Tuning an antibody against COMM domain-containing protein 3

The target was COMM domain-containing protein 3 from Clastoptera arizonana, possibly a single domain of it: MQLSPQVGIGLKRLTNQNLISDDTFKQILQTSSIILKNPESSLDKNLNHLCGSKGDIVKESFASLLTLFVESARHDLDSITFSSFLESYSTNSSRISNIVKVYNHFKDSFQQSLKHIGTFFPQIINVHWRLDKLL

The starting binder was an antibody Fv: VH: QVQLQQSGAELVKPGASVKLSCKASGYTFTDYYIYWVKQRPGQGLEWIGEIDMDDGDTNFNEKFKSKATLTVDKSSSTAYMQLSSLTSEDSAVYYCTRGIFSSYWGQGTLVTVSA VL: DIQMTQSPASLSVSVGETVTITCRASENIGAGLAWYQQKQGKSPQLLVYAGYLVDDGVPSRFSGSGSGTQYSLKINSLQSEDFGSYYCQHAYKDLITFGGGTKLEIK

In silico complex, binder last:
């Protein structure tokens, strides 16, 4: 699995306590769970709870995290492989552990949703459209 | 060290207004919202509203939209909440907090509305 | 909009017992739920966020679970410092609602 350099930068920022506080990190994980499990959720409204109108670093880190989750699920990465991949970007073991927990929590249901493309395809397109705007 | 320091207790009469403060320190305050929460004695927590510390943009629980006014002073890193037309229902502890699922809460400000 | 029903409203238990507190939402909130502990005279303290992620520094005897409309906070082997009030909170569709609370008392 290969990610763009920009996604790699966002993942490094996501796990950097000097750039993204513990509170903001928790909100990013929370918002990720909402979007991935609730495709009718408004992306703009959930992002407003993260950082108002000026959190470009936060928005980029969030978009990078969503890309990581989707690509890892598409490649069927197990928890050990997913964790090892994240460790190439950061030594922040607490944040890596929590990101892995979110991946494990949503992975199976998300992969089942991908098997029913007609049911969830418009919502996946909407997420990609907003991620492109954030990036 | 992140800290939210709230103003002291207020004793006010019905019909008056009160202005509460929440001073932020130990972080880049313009990156966060400040949220306000009400707790009546012996009761649960109620979200009042939120303010962006950078541009002053606000969002409110509809129940409080006509009761509360939120403002910010960027130069002092201080959020303010004004409560108007006070009644006994407004007697409560009021908290400020950073973010939706925050580990950082102010100590609370007791407001007592008494004739 | 979203109604949050928290149960029980109060609970009298002994140290060492296992406690489960539930929070039900009127619609699917997608794990957009947190749990707080509030000791008397103190500000709320975050325990669990995203429905199941335990905050740093919170004892391992606390756990969160659930999905969709029903979420639970579980306290295994209750300790004397665990007495107080517990609240669930959701933040979904720009609404923030707290549950009614659960007061946990020593039996």
């Amino acid at each position: 699995m290969q990610l763009s350099p920009q996604v790699g930068i966002g993942l490094k920022r996501l796990t950097n306590q000097n750039l993204i506080s513990d509170d903001t990190f928790k909100q990013i994980l929370q918002t990720s769970s909402i979007i991935l499990k609730n495709p009718e959720s408004s992306l703009d409204k959930n992002l407003n709870h993260l950082c108002g109108s000026k959190g470009d670093i936060v928005k980029e880190s969030f978009a990078s995290l969503l890309t990581l989750f989707v690509e890892s699920a598409r490649h069927d990465l197990d928890s050990i492989t997913f964790s090892s991949f994240l460790e190439s970007y950061s030594t922040n073991s607490s944040r890596i552990s929590n990101i892995v927990k979110v991946y494990n929590h949503f992975k199976d249901s998300f992969q089942q949703s991908l098997k029913h493309i007609g049911t969830f395809f418009p919502q996946i397109i909407n997420v990609h459209w907003r991620l492109d705007k954030l990036l | 060290q992140v800290q939210l320091q709230q103003s002291g207790a207020e004793l006010v009469k019905p019909g008056a207004s009160v202005k509460l403060s929440c001073k932020a320190s130990g972080y880049t305050f313009t990156d966060y919202y400040i949220y306000w929460v009400k707790q009546r004695p012996g009761q649960g927590l109620e979200w009042i509203g939120e303010i962006d510390m950078d541009d002053g943009d606000t969002n409110f629980n509809e129940k409080f939209k006509s009761k509360a006014t939120l403002t910010v002073d960027k130069s002092s890193s201080t959020a303010y909440m004004q409560l108007s037309s006070l009644t006994s229902e407004d007697s409560a502890v009021y908290y400020c907090t950073r973010g939706i699922f925050s580990s950082y809460w102010g100590q609370g400000t007791l407001v007592t509305v008494s004739a | 909009d979203i109604q949050m029903t928290q149960s029980p409203a109060s609970l009298s238990v002994s140290v060492g017992e296992t406690v489960t507190i539930t929070c039900r939402a009127s619609e699917n909130i997608g794990a957009g739920l947190a749990w707080y502990q509030q000791k008397q005279g103190k500000s709320p303290q975050l325990l669990v966020y995203a429905g199941y992620l335990v905050d740093d520094g919170v004892p391992s005897r606390f756990s969160g679970s659930g999905s969709g409309t029903q979420y639970s906070l579980k306290i295994n082997s209750l300790q004397s410092e665990d007495f107080g009030s517990y609240y669930c909170q959701h933040a979904y569709k720009d609404l923030i609602t707290f549950g009614g609370g659960t007061k946990l008392e020593i039996k």

Numbering runs sequentially along each chain rather than by an antibody scheme. Binder residues are labelled heavy or light, and unlabelled residues belong to the target. All structures and outcomes here came from computation, and none was measured in an experiment.

The site centred on a target helix carrying Asp23, Lys26, Gln30, Ile34 and Lys37. Heavy Arg98 paired with Asp23, light Asp55 paired with Lys26, and heavy Phe101 lay against Gln30. On one side, the heavy chain reached the stretch from His49 to Lys54. On the other, light CDR2 covered Lys101, Val102 and His105.

Round 1 tried light Tyr52Gln/Leu53Gln, which ranked about level with the starting design. The ring of light Tyr52 had covered Lys101, Val102 and His105, whereas glutamine only grazed His105. Light Gln53 gave up Leu29, stayed against Lys101 and hydrogen-bonded to the backbone of Asn98. The pose shifted, and new polar contacts may have offset the lost packing. The start remained the parent, the best design so far and the basis for further mutations.

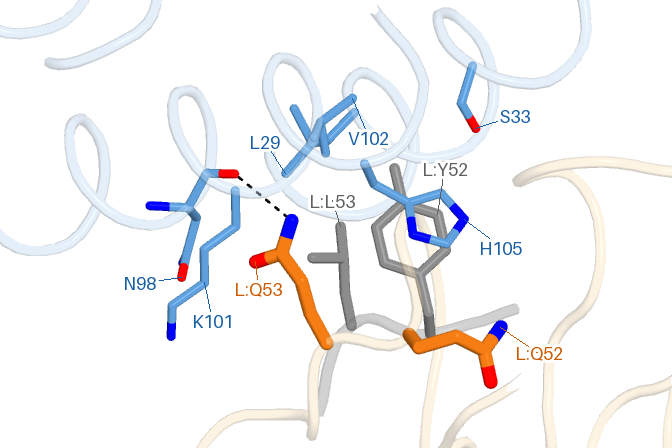
Light Tyr52Gln/Leu53Gln near target Asn98, Lys101 and His105, with old side chains gray, new ones orange and target residues blue. Only one of the repeated predictions is pictured each time, with dashes for its possible hydrogen bonds; the text goes by what most predictions agree on, which may be fewer bonds.

In round 2, light Tyr52Arg/Asp55Tyr gave a far poorer predicted binder and was dropped. The variant could not be placed reliably on the target, so any explanation rests on the old contacts. Tyrosine could not reproduce the salt bridge from light Asp55 to Lys26, and arginine would have brought positive charge close to Lys101.

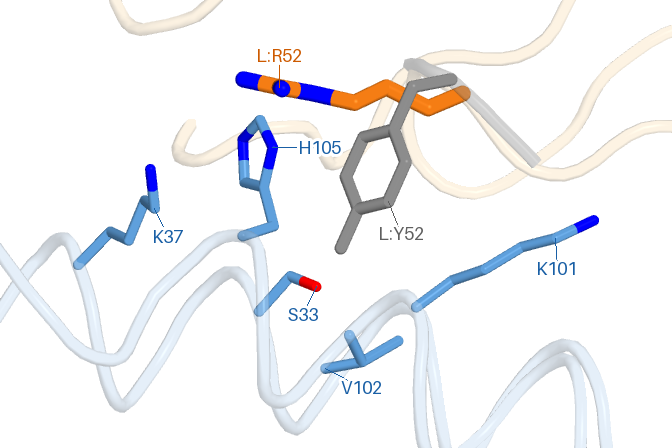
Light Tyr52Arg, overlaid on the parent's pose, near target Lys37, Lys101 and His105.

Round 3 combined heavy Ser103Asp/light Asp55Tyr, and predicted affinity was lower. Heavy Ser103 had hydrogen-bonded to Lys26, while the new aspartate merely brushed Asp23, another acid. Light Tyr55 rested against Lys26 with no charge to pair with it. Losing polar partners for this lysine probably outweighed gains elsewhere, including a salt bridge from heavy Asp52 to Lys54. The parent stayed.

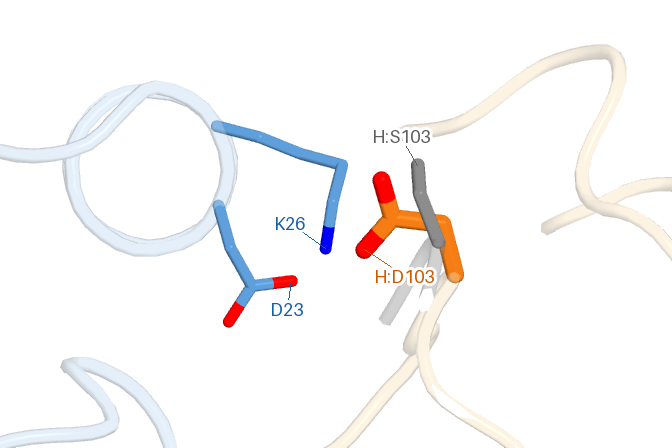
Heavy Ser103Asp beside target Asp23 and Lys26.

With heavy Ile100Lys/light Ala31Glu in round 4, the modelled interaction got much stronger, and this variant became the parent. Light Ala31 had hardly reached Gln30 and Ser33. The longer, charged glutamate formed a salt bridge with Lys37 and a hydrogen bond with His105. Heavy Lys100 lay against His49 as isoleucine had. The contacts point to the glutamate as the likelier contributor, although neither mutation was tested alone.

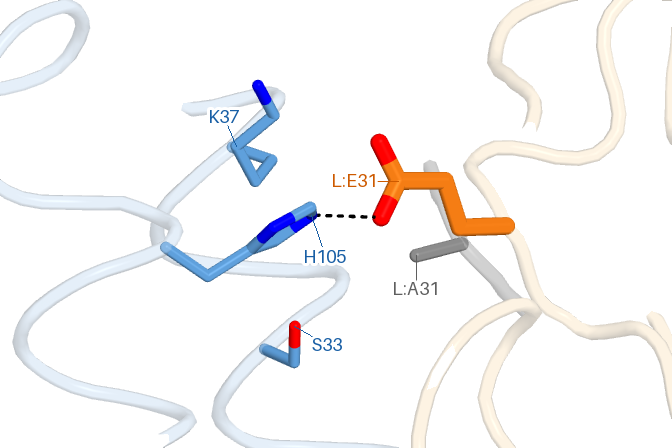
Light Ala31Glu with target Ser33, Lys37 and His105.

Round 5, heavy Lys100Asp/Phe101Tyr, left predicted affinity essentially unchanged and was not kept. Heavy Asp100 hydrogen-bonded to His49 where lysine had leaned on it, and heavy Tyr101 met Gln30 much as phenylalanine did. That a charge reversal passed so quietly suggests heavy position 100 did not need a positive charge.

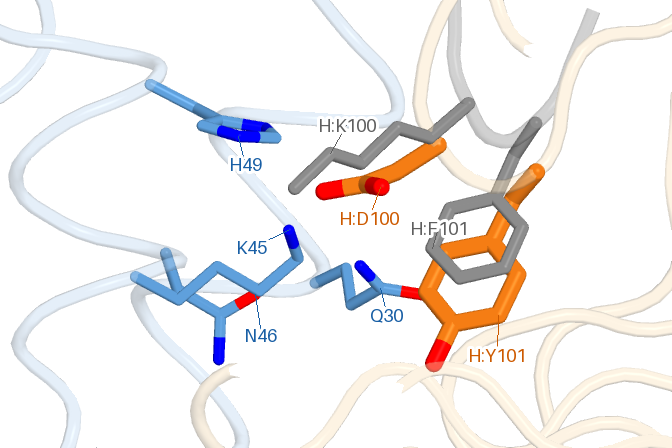
Heavy Lys100Asp/Phe101Tyr near target Gln30, Lys45 and His49.

Round 6 made the single mutation heavy Phe101Leu, which ranked higher and was carried forward. Phenylalanine had rested on Gln30, while leucine settled against Lys26, Gln27 and Gln30, spanning a turn of the helix. A branched aliphatic side chain apparently fitted among these long polar residues better than a flat ring. Heavy Asp52 also gained packing against Lys54.

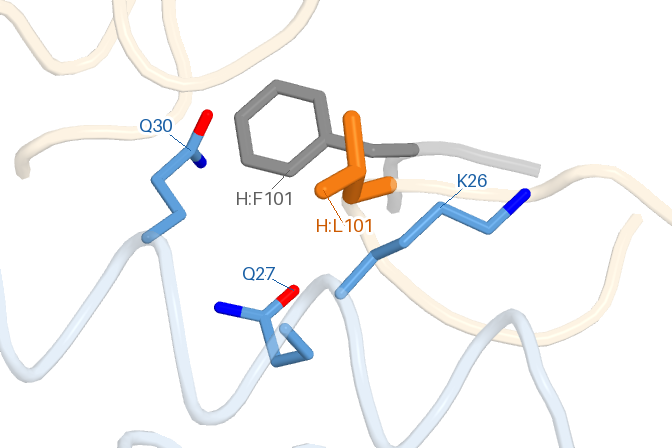
Heavy Phe101Leu with target Lys26, Gln27 and Gln30.

Heavy Tyr104Phe/light Ala91Tyr, in round 7, was a poorer predicted binder and was set aside. The heavy-chain ring stayed on Asp23 without its hydroxyl. Light Ala91 had been just within reach of Gln30, and its replacement lay against Ile34. Meanwhile, heavy Asp31 and heavy Tyr32 lost contacts with the Ser53 and Lys54 loop. The added bulk may have nudged the antibody off that loop, but the two mutations were not separated.

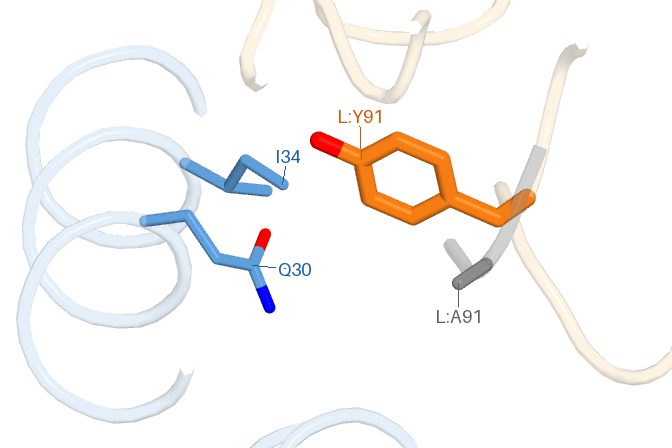
Light Ala91Tyr beside target Gln30 and Ile34.

Round 8 introduced light Leu33Thr/Tyr52Thr, and the modelled interaction got weaker, so the parent stood. Light position 33 only skimmed Gln30 with either residue. Light Tyr52 had hydrogen-bonded to Ser33 and covered His105, whereas threonine made no lasting contact. Light Glu31 lost its hydrogen bond to His105 as well. Threonine was probably too short for this patch, though replacing the leucine could also have disturbed light CDR1.

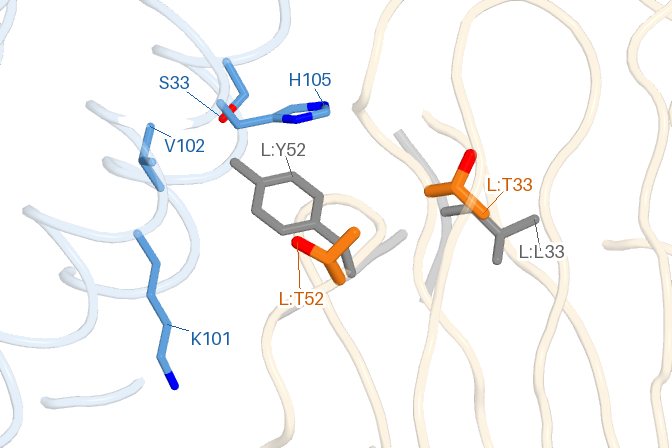
Light Leu33Thr/Tyr52Thr with target Ser33, Val102 and His105.

In round 9, light Gly30Leu made no real difference to the ranking and was not adopted. Glycine's backbone hydrogen bond to Asn38 gave way to side-chain packing against Ile34 and Asn38, and light Tyr92 lost a hydrogen bond to Ser41. It looked like an even trade of polar contacts for buried surface.

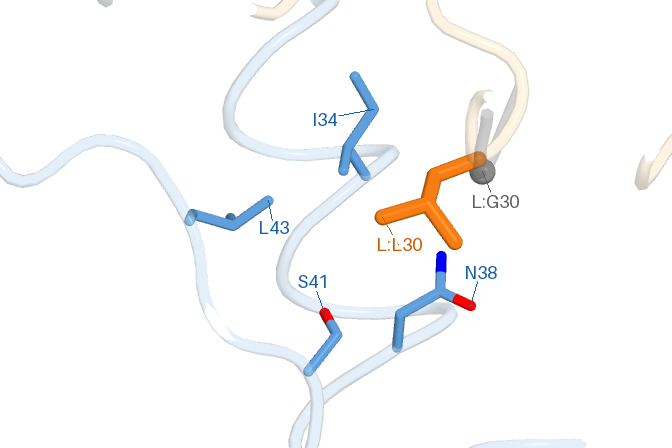
Light Gly30Leu near target Ile34, Asn38 and Ser41.

Round 10 tested heavy Met53Pro, and predicted affinity held steady. Neither residue engaged the target consistently, and heavy CDR2 seemed to tolerate the more rigid proline. The parent was retained.

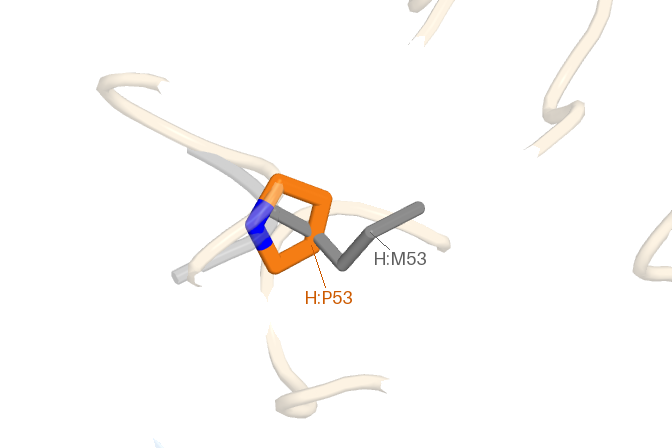
Heavy Met53Pro, with no target residue near enough to show.

Round 11 paired heavy Asp52Pro/light Asp56Asn, which ranked alongside the parent without replacing it. Proline gave up the salt bridge and packing with Lys54, while light Asn56 preserved the aspartate's hydrogen bond to Ser94. New hydrogen bonds from heavy CDR3 to Asp23 and Lys26 may have compensated for the reduced contact around Lys54.

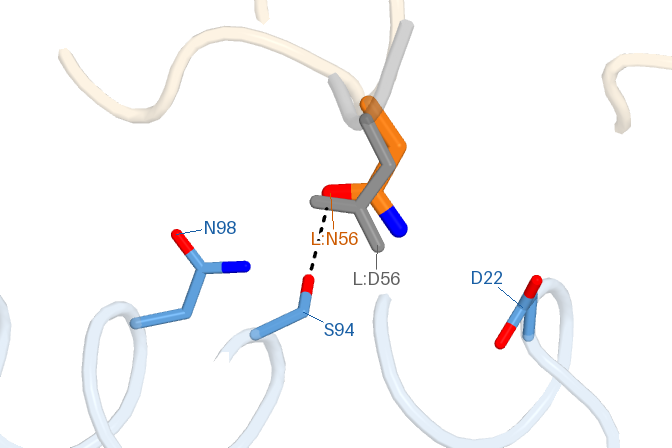
Light Asp56Asn with target Asp22, Ser94 and Asn98.

Light Gly32Ala/Ala91Asn, in round 12, produced a better predicted binder that became the parent. Light Ala32 remained at the fringe of Gln30 and Ile34, like the glycine before it. Light Asn91 turned a marginal contact with Gln30 into a hydrogen bond, a natural pairing between amides. Heavy Leu101 gained a backbone hydrogen bond to Lys26 and heavy Ser102 bonded to Asp23, while some contact with Ser53 and Lys54 was lost. A compact polar residue may suit light position 91 better than alanine or tyrosine, but the credit belongs to the pair.

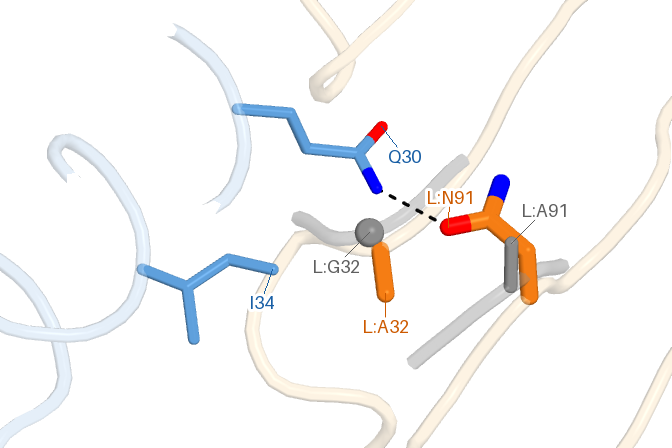
Light Gly32Ala/Ala91Asn beside target Gln30 and Ile34.

After heavy Thr30Val in round 13, the modelled interaction was about as strong as before, and the parent stayed. These similarly shaped residues both made only glancing contact with Lys54, so the hydroxyl appeared to matter little.

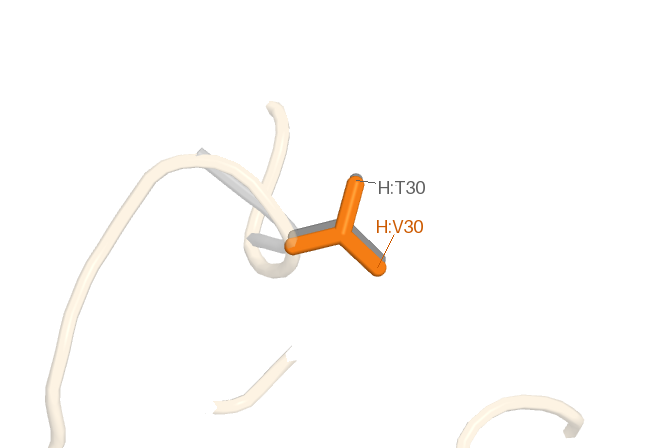
Heavy Thr30Val, with no target residue within drawing distance.

Round 14 tried heavy Ser102Leu/light Tyr52Phe, which ranked lower and was discarded. Heavy Ser102 had hydrogen-bonded to Asp23, and leucine found no stable partner. Its neighbours also lost their backbone hydrogen bonds to Lys26 and Asp23. Light Phe52 covered Lys101, Val102 and His105 but lacked the hydroxyl to bond with Ser33. Either loss could have mattered, though the disruption looked broader in heavy CDR3.

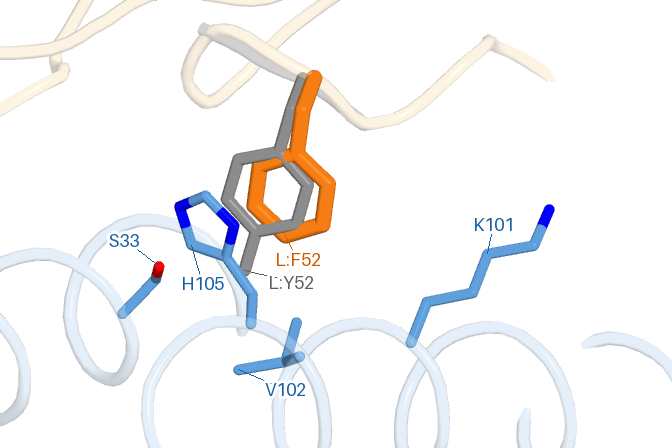
Light Tyr52Phe with target Ser33, Lys101, Val102 and His105.

In round 15, heavy Leu101Ala/light Asp56Asn sent predicted affinity far lower, and the parent was kept. Alanine only brushed Gln30, leaving behind the leucine's contacts with Lys26 and Gln27, and the antibody shifted on the target. Light Asn56 kept Ser94 and replaced a like-charge approach to Asp22 with a hydrogen bond. Since that mutation had been tolerated in round 11, removing the leucine was the more probable cause.

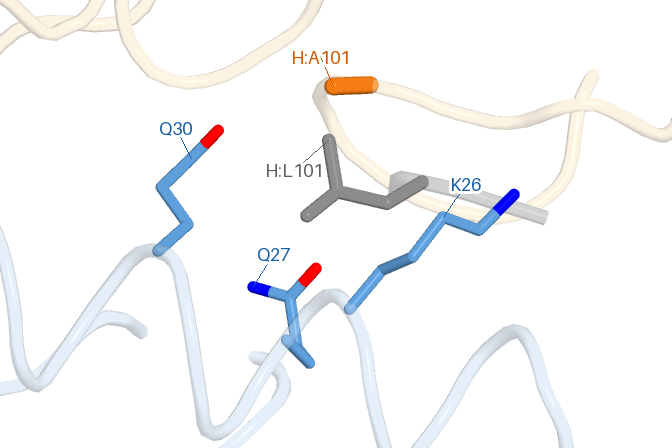
Heavy Leu101Ala with target Lys26, Gln27 and Gln30.

Round 16 brought light Tyr49Ile/Ala50Thr, a poorer predicted binder that was not kept. The local contacts did not explain this: light Ile49 still lay against Lys26, and light Thr50 retained the packing and backbone hydrogen bond with Gln30. Farther away, heavy Tyr33 lost Asn46 and Asn48, and heavy Asp54 lost its salt bridge to Lys54. The beta-branched replacements may have subtly changed how the antibody sat.

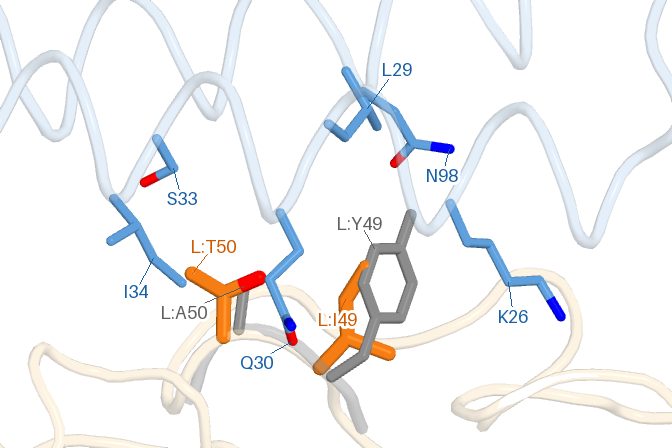
Light Tyr49Ile/Ala50Thr near target Lys26, Leu29 and Gln30.

The best design overall came from round 12 and ranked far higher than the start, with a confidently predicted interface. It carried heavy Ile100Lys/Phe101Leu and light Ala31Glu/Gly32Ala/Ala91Asn.

Its sequence was: VH: QVQLQQSGAELVKPGASVKLSCKASGYTFTDYYIYWVKQRPGQGLEWIGEIDMDDGDTNFNEKFKSKATLTVDKSSSTAYMQLSSLTSEDSAVYYCTRGKLSSYWGQGTLVTVSA VL: DIQMTQSPASLSVSVGETVTITCRASENIGEALAWYQQKQGKSPQLLVYAGYLVDDGVPSRFSGSGSGTQYSLKINSLQSEDFGSYYCQHNYKDLITFGGGTKLEIK

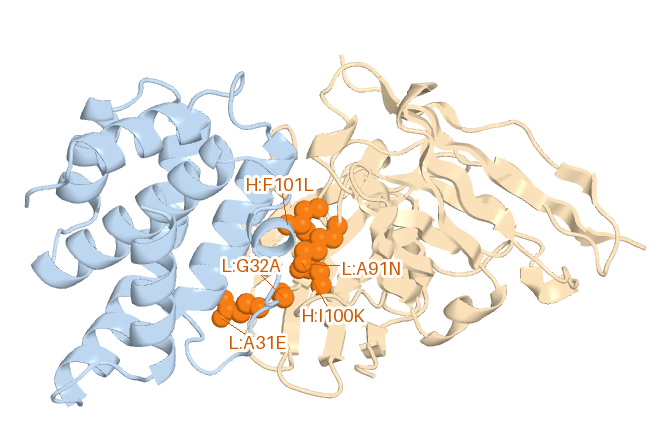
The final complex, with the target pale blue, the binder pale orange and side chains that differ from the start as orange spheres.

For this target, the predictions favor a binder that matches the central helix in both shape and charge. The clearest preference is for leucine at heavy 101, fitted against Lys26, Gln27 and Gln30. Around it, they favor arginine at heavy 98 and serine at heavy 102 for Asp23, and serine at heavy 103 and aspartate at light 55 for Lys26. Paired mutations also support glutamate at light 31, facing Lys37 and His105, and a small amide at light 91, facing Gln30. On the flanks, acids in heavy CDR2 complement Lys54, while light Tyr52 and light Leu53 cover the Lys101 to His105 patch, although glutamines at both positions did about as well in the starting design.

The changes to avoid, all seen in paired mutations, are shrinking heavy 101 to alanine, removing polar partners of Asp23 or Lys26, putting a large ring at light 91, using arginine or threonine at light 52, and placing beta-branched residues at light 49 and 50. The predictions leave more freedom at heavy 30, 53 and 100 and at light 30.